The target is the DUF4189 domain-containing protein of Gordonia asplenii.

Target sequence: MNLNIKRALTGGLLAMAASGAMLVPAQASAASNHWGAISYSPSTHAWGTAINFSSAGDARYVAKDKCGQSDCQVMTLNDNCGALVRNTSTNAFWWAYAPTRTAARAQAFEFAGWNPNTVLLTSTCVGD

Starting minibinder sequence: DEMDVLEEIYEELKEKYGDEPEAEEAFESMKEALENGDPKAFFKGLFELLEVLVENGLMSDDEVDELLKKIAEMFA

Computed backbone of the complex, before any changes:
């Protein structure tokens, strides 16, 4: 009796989740200009940005293309802001995203330890 | 000297924004950091100031970015 009850509950939950509850909310949002990216090359200090793209992949590709180096790394933005900082004496860098440019800058500098040898390379928002 | 550069930054900002009542606490934090020889505390106070200035419409985000780049050049 107990095994049949457990199997029925498990099967019913999986069937309902698989068949009726699947929404595609990101598909509708992906049709608008919600995406951006920041790309950075630690070896060269080159960077690139992209904002207001309808897909994350396009934003990442454009930012990486603008960065233009084989070691370009990418951070994605979704309806938010990003900031990129580097240490002027080493090859260290930090980036952050947040709801505002002020918050993104502050978070990137906090990751960098509030060191005065830290320089802001860029900050940007989706919607700029 | 690093602290001399930070003091110069403090004085320039104090001259331009020192009359803003919302900025008083941030300037006090920066001044205390200069007195203590603490550059990390100075930058935390600077970012408190910049947040207040942006919130009150006294600086734009682009002006903040330009200021931070200018400050980095002073250490070069």

All structures and effects on binding described here are computational predictions, not measurements.

The first trial makes p.Asp61Gly + p.Asp62Glu in binder helix 4. Asp61 lies against target Arg101 and forms a salt bridge and a backbone hydrogen bond with target Arg105, while Asp62 pairs with Arg101. Predicted engagement of the target wanes sharply. Gly61 only grazes Arg105, Glu62 finds no stable partner, and the binder moves, loosening helix 3 from target Trp114 and Pro116. Lost charge pairing is a likely cause, and the starting design remains the running best.

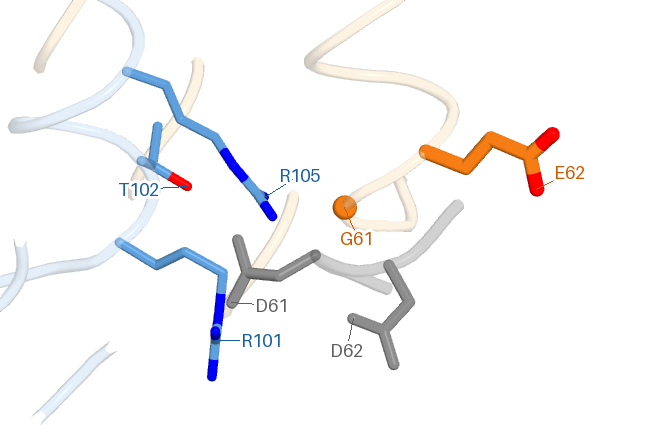
The p.Asp61Gly + p.Asp62Glu substitutions with target Arg101, Thr102 and Arg105; close-ups show old side chains in gray, new ones in orange and target residues in blue. Only one of the repeated predictions is pictured each time, with dashes for its possible hydrogen bonds; the discussion ignores those that don't recur across predictions.

In helix 3, p.Phe47Leu replaces a ring that rests against target Arg105, Ala106, Phe109 and Trp114. Following this substitution, the binder is predicted to bind more weakly. Leucine reaches only Phe109 and Trp114, suggesting that it is too small to cover this patch. A new hydrogen bond from binder Lys69 to the backbone of target Leu121 apparently cannot compensate.

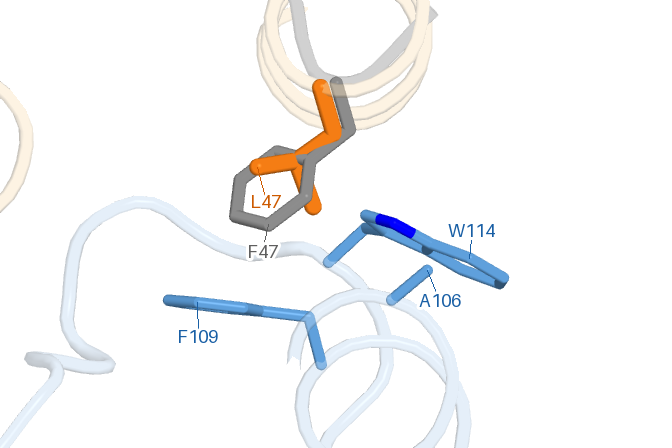
The p.Phe47Leu substitution with target Ala106, Phe109 and Trp114, the old binder superimposed on the new pose.

The third trial combines p.Glu51Ser + p.Lys69Arg. Glu51, in helix 3, just brushes target Thr102, and Lys69, in helix 4, scarcely reaches target Leu120 and Leu121. The prediction classifies the pair as strongly affinity-enhancing, and it becomes the running best. Ser51 stays peripheral, whereas Arg69 hydrogen-bonds to the Leu121 backbone. Arginine's guanidinium group suits an exposed strand backbone, but the gain cannot be assigned to either substitution alone.

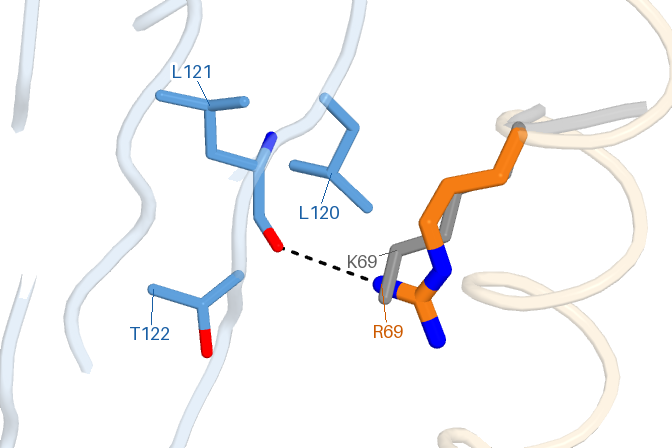
The p.Lys69Arg substitution beside target Leu120, Leu121 and Thr122.

Next, p.Lys31Glu reverses a charge in helix 2, where the lysine has no lasting contact with the target. The variant is predicted to be about as good a binder as the running best, and is not kept. Glu31 also lies clear of the interface, which probably explains the tolerance, although binder Phe43 picks up a contact with target Phe109.

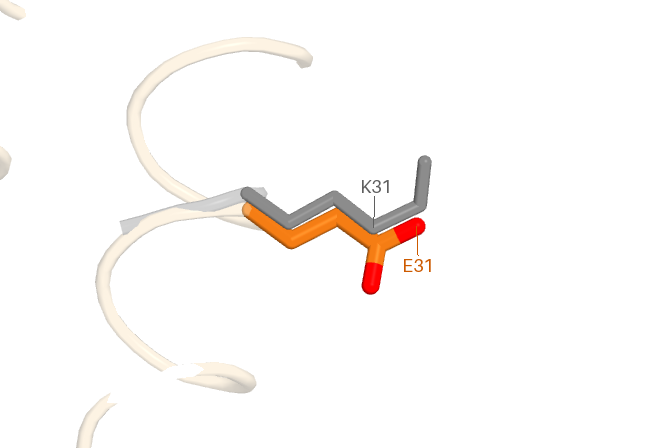
The p.Lys31Glu substitution, with no target residue near enough to draw.

The substitution p.Lys44Arg alters a helix 3 lysine that lies along target Trp114. The modelled interaction suffers, so Lys44 stays. Arginine keeps both the positive charge and the contact with Trp114, and the contacts therefore do not explain the decline.

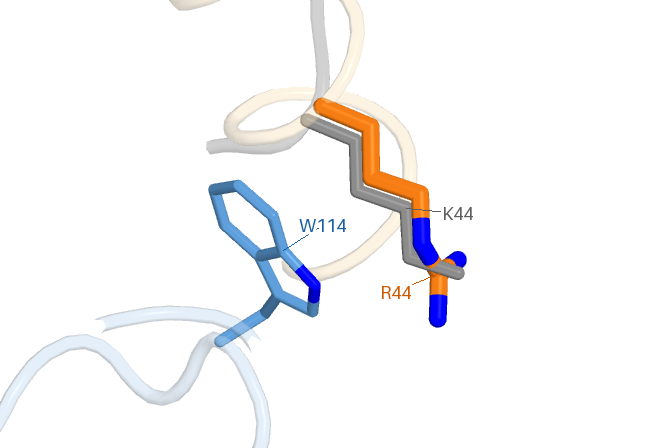
The p.Lys44Arg substitution beside target Trp114.

In helix 4, p.Asp65Asn + p.Leu68Ile changes residues that both touch target Leu120. Asp65 also forms salt bridges with target Arg101 and Arg105 and hydrogen-bonds to target Ser123, including its backbone. Computed engagement falls steeply, and the binder can no longer be placed reliably. Asparagine lacks the charge needed for the salt bridges, a plausible cause, although the altered branching of isoleucine may contribute.

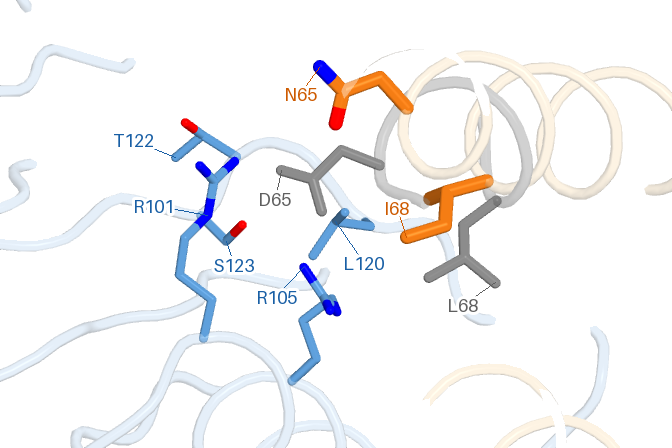
The p.Asp65Asn + p.Leu68Ile variant superimposed on the earlier pose, with target Arg101, Arg105, Leu120 and Ser123.

The seventh trial makes p.Ser51Arg + p.Asp61Thr. Ser51 skims target Thr102, while Asp61 touches target Arg101 and pairs with Arg105. Following these substitutions, binding is expected to be far weaker, and the binder's position is uncertain. Removing an acid and adding a base near the target's arginines could each spoil the charge complementarity.

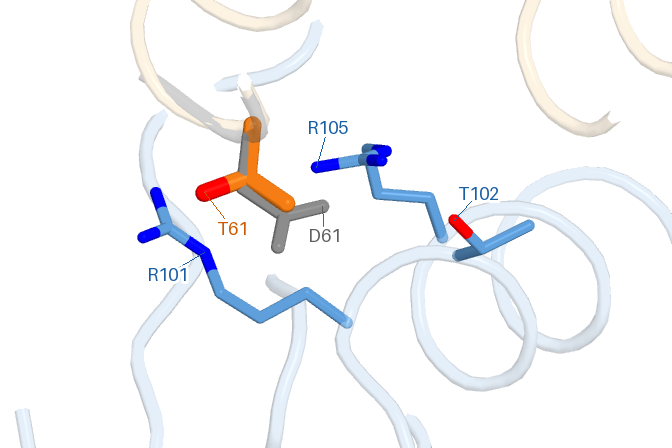
The p.Asp61Thr substitution with target Arg101, Thr102 and Arg105, the variant superimposed on the earlier pose.

Made alone, p.Asp62Gln replaces the helix 4 aspartate that forms a salt bridge with target Arg101. The computed classification is strongly affinity-reducing, with no dependable binding arrangement. Glutamine is longer and neutral, so the result suggests that polarity alone cannot stand in for a short, charged side chain here.

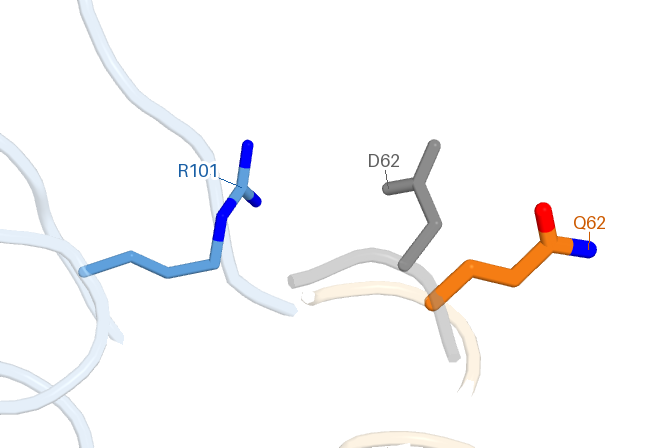
The p.Asp62Gln substitution with target Arg101.

The pair p.Lys40Pro + p.Lys44Met replaces the helix 3 lysines that lean on target Trp114. The predicted interaction suffers greatly, and no well-defined complex emerges. Proline may distort the helix, and both substitutions remove a positive charge that could favor the tryptophan ring, but their effects cannot be separated.

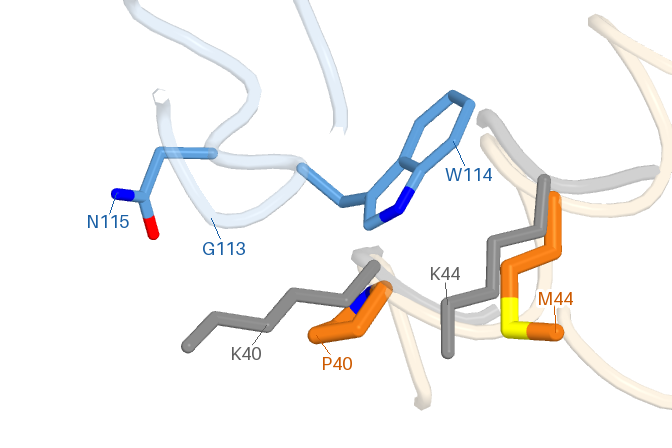
The p.Lys40Pro + p.Lys44Met variant superimposed on the earlier pose, with target Gly113, Trp114 and Asn115.

The tenth trial joins p.Phe43Leu + p.Asp65Asn. Phe43, in helix 3, meets target Pro116, and Asp65 links target Arg101, Arg105, Leu120 and Ser123. The modelled interaction is much poorer, leaving the binder's placement unresolved. The recurrence of Asn65 in a large loss points toward the missing charge, although it again has a companion substitution.

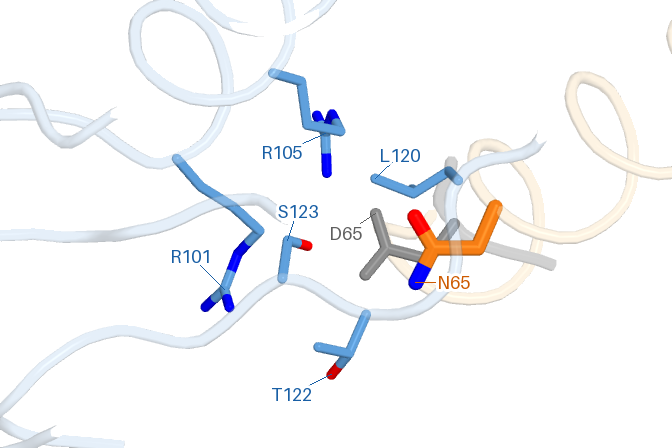
The p.Asp65Asn substitution with target Arg101, Arg105, Leu120 and Ser123.

With p.Asp65His, the same aspartate, bridging target Arg101 and Arg105, changes on its own. Predicted engagement drops severely, and the variant has no trustworthy position on the target. This isolates the importance of position 65: a bulkier, mostly neutral ring probably cannot reproduce the carboxylate's salt bridges and hydrogen bonds.

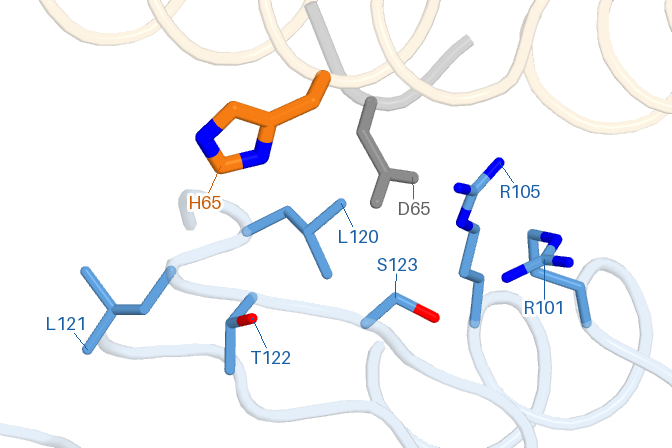
The p.Asp65His substitution with target Arg101, Arg105 and Leu120 through Ser123.

In helix 3, p.Lys40Leu + p.Phe47Arg changes residues that both meet target Trp114, with Phe47 also covering target Arg105, Ala106 and Phe109. The resulting binder is predicted to bind more weakly. Leu40 has no steady partner, while Arg47 lies against target Ala103, Ala106 and Gln107 and forms a salt bridge with Glu110. The binder settles differently, bringing its Phe43 onto target Glu110 and Trp114 and its Leu50 onto Thr102. These gains seemingly do not repay the contacts that helix 3 gives up at target Trp114 and Pro116.

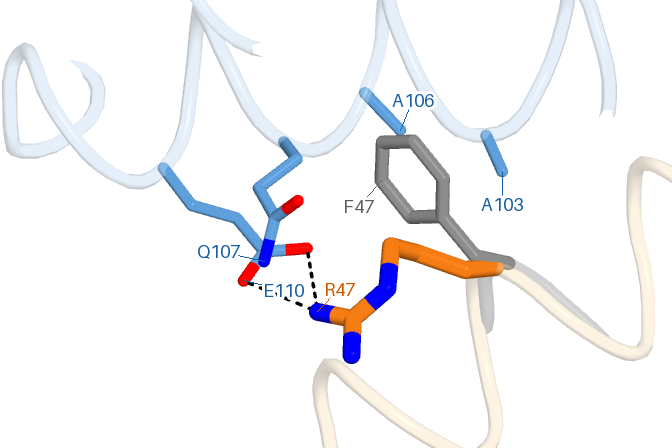
The p.Phe47Arg substitution with target Ala103, Ala106, Gln107 and Glu110, the old binder superimposed on the new pose.

The next trial, p.Phe47Tyr + p.Asp62Phe, alters the ring beside target Phe109 and Trp114 and an acid paired with target Arg101. It is computed to be affinity-reducing. Tyr47 hydrogen-bonds to target Arg105 and the Thr102 backbone but leaves Phe109, while binder Phe43 gains target Phe109, Trp114 and Asn115. Phe62 makes no lasting contact, and binder Asp65 and Arg69 lose their links to target Arg101 and Leu121, respectively. The lost pairing with Arg101 may be responsible, so tyrosine's own effect remains unknown.

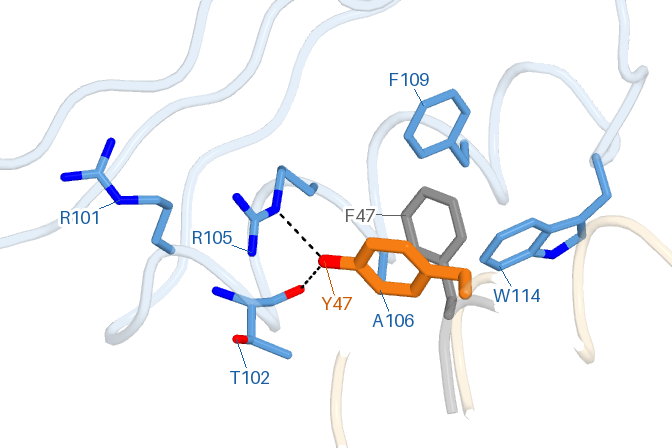
The p.Phe47Tyr substitution with target Thr102, Arg105, Ala106, Phe109 and Trp114.

Near the end of helix 4, p.Phe75Met replaces a ring resting on target Pro116. The variant is predicted to be a better binder than the running best, and takes its place. Met75 only brushes Pro116, while binder Phe43 gains contact with target Phe109. A slimmer, flexible side chain may let its neighbors settle, but the same Phe43 contact appears without benefit in p.Lys31Glu, so the explanation is incomplete.

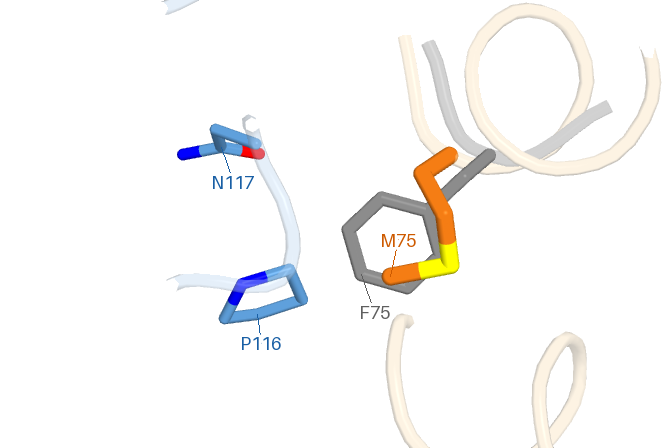
The p.Phe75Met substitution beside target Pro116 and Asn117.

On this background comes p.Glu2Ala + p.Phe47Leu. Glu2, in helix 1, grazes target Pro116, and Phe47 spans target Arg105, Ala106, Phe109 and Trp114. The predicted interaction suffers badly. Ala2 has no stable contact, Leu47 retains only Trp114, and binder Arg69 loses a hydrogen bond that the running best makes to the target Leu120 backbone. Poorer coverage by leucine fits its earlier result, though Ala2 may add to the loss.

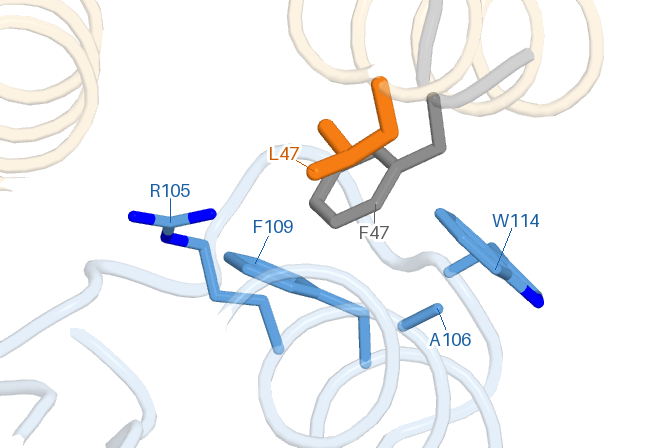
The p.Phe47Leu substitution with target Arg105, Ala106, Phe109 and Trp114.

The substitution p.Asp62His returns to a salt-bridge partner of target Arg101. Modelled engagement weakens greatly. His62 does not hold on to the target, and although binder Asp61 now pairs with Arg101, binder Leu68 and Arg69 lose their contacts with target Leu120. Binder Phe43 also trades target Phe109 for Trp114. Asp62 thus appears to help seat helix 4 as a whole.

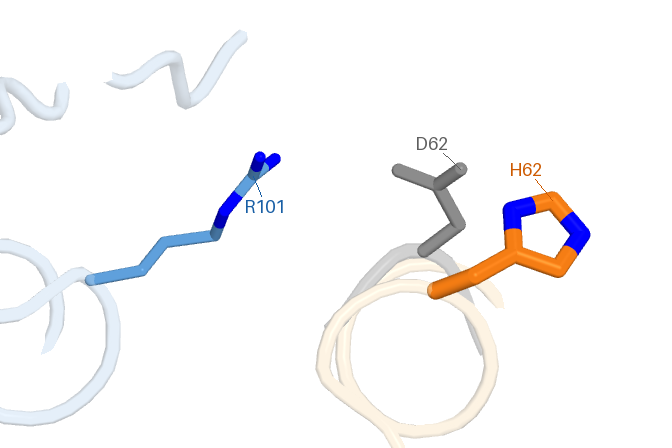
The p.Asp62His substitution with target Arg101.

In p.Lys44Arg + p.Arg69Lys, the original Lys44 touches target Trp114, and Arg69 hydrogen-bonds to the backbone of target Leu120 and Leu121. The variant is expected to bind about as well as the running best, and is not carried forward. Arg44 still meets Trp114, Lys69 hardly reaches the strand, and binder Phe43 leaves target Phe109. The contacts do not explain this tolerance, which suggests that Arg69 is dispensable here or that the effect of Arg44 depends on context.

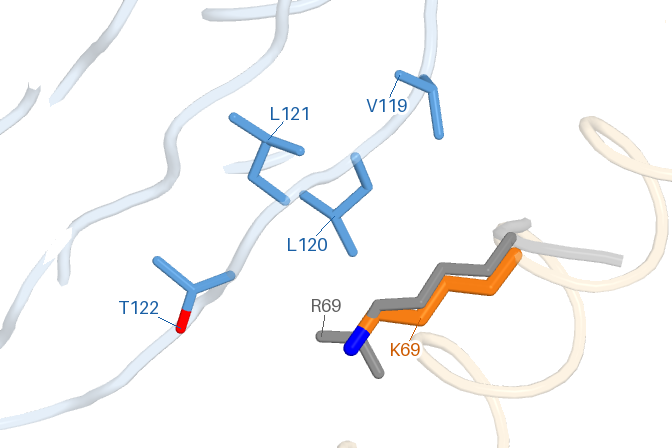
The p.Arg69Lys substitution beside target Val119, Leu120, Leu121 and Thr122.

The pair p.Phe47Leu + p.Asp62Ala changes the ring spanning target Arg105, Ala106, Phe109 and Trp114, together with an acid bound to target Arg101. The prediction classifies it as strongly affinity-reducing, and no credible docking remains. Reduced hydrophobic coverage and a missing salt bridge probably combine, consistent with the single substitutions at these positions.

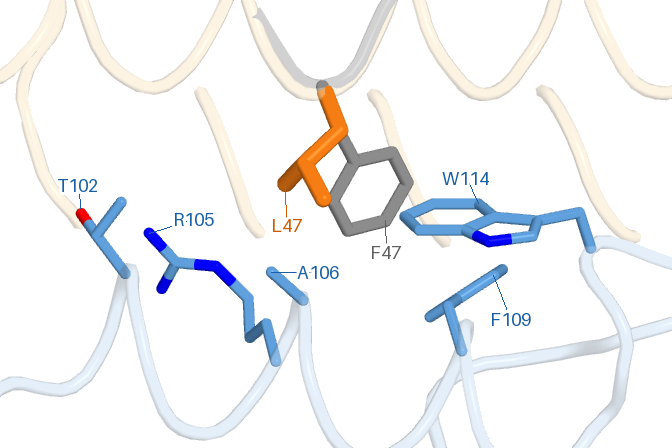
The p.Phe47Leu substitution with target Arg105, Ala106, Phe109 and Trp114, the variant superimposed on the earlier pose.

The best design overall carries p.Glu51Ser + p.Lys69Arg + p.Phe75Met. It is predicted to bind far better than the starting design, with a confidently modelled interface.

Final sequence: DEMDVLEEIYEELKEKYGDEPEAEEAFESMKEALENGDPKAFFKGLFELLSVLVENGLMSDDEVDELLRKIAEMMA

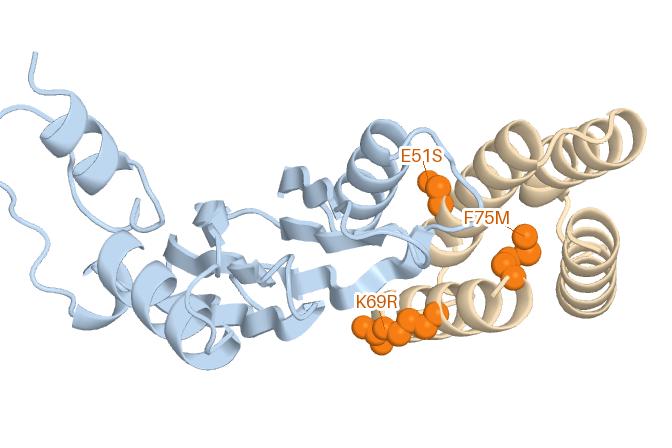
The final complex, with the target in pale blue, the binder in pale orange and the side chains that differ from the start as orange spheres.

Against this target, the predictions favor a helix that presents short acidic side chains to target Arg101 and Arg105. Single substitutions support binder Asp62 and Asp65 most directly, while the case for Asp61 rests on paired changes. Farther along that helix, binder Leu68 and Ala72 supply nonpolar contacts with target Leu120 and Val119. Binder Arg69 bonds to the backbone of this strand and is favored together with Ser51, though neither is shown to be essential.

On helix 3, the predictions favor phenylalanine at position 47, spanning the target's helix and Trp114, with binder Phe43 against target Phe109 and Pro116 and binder Lys40 and Lys44 alongside Trp114. At the interface edge, methionine is preferred to phenylalanine at binder position 75. The changes to avoid are neutralizing the aspartates, shrinking Phe47 to leucine, and gaining new polar contacts at the expense of the existing salt bridges and aromatic packing.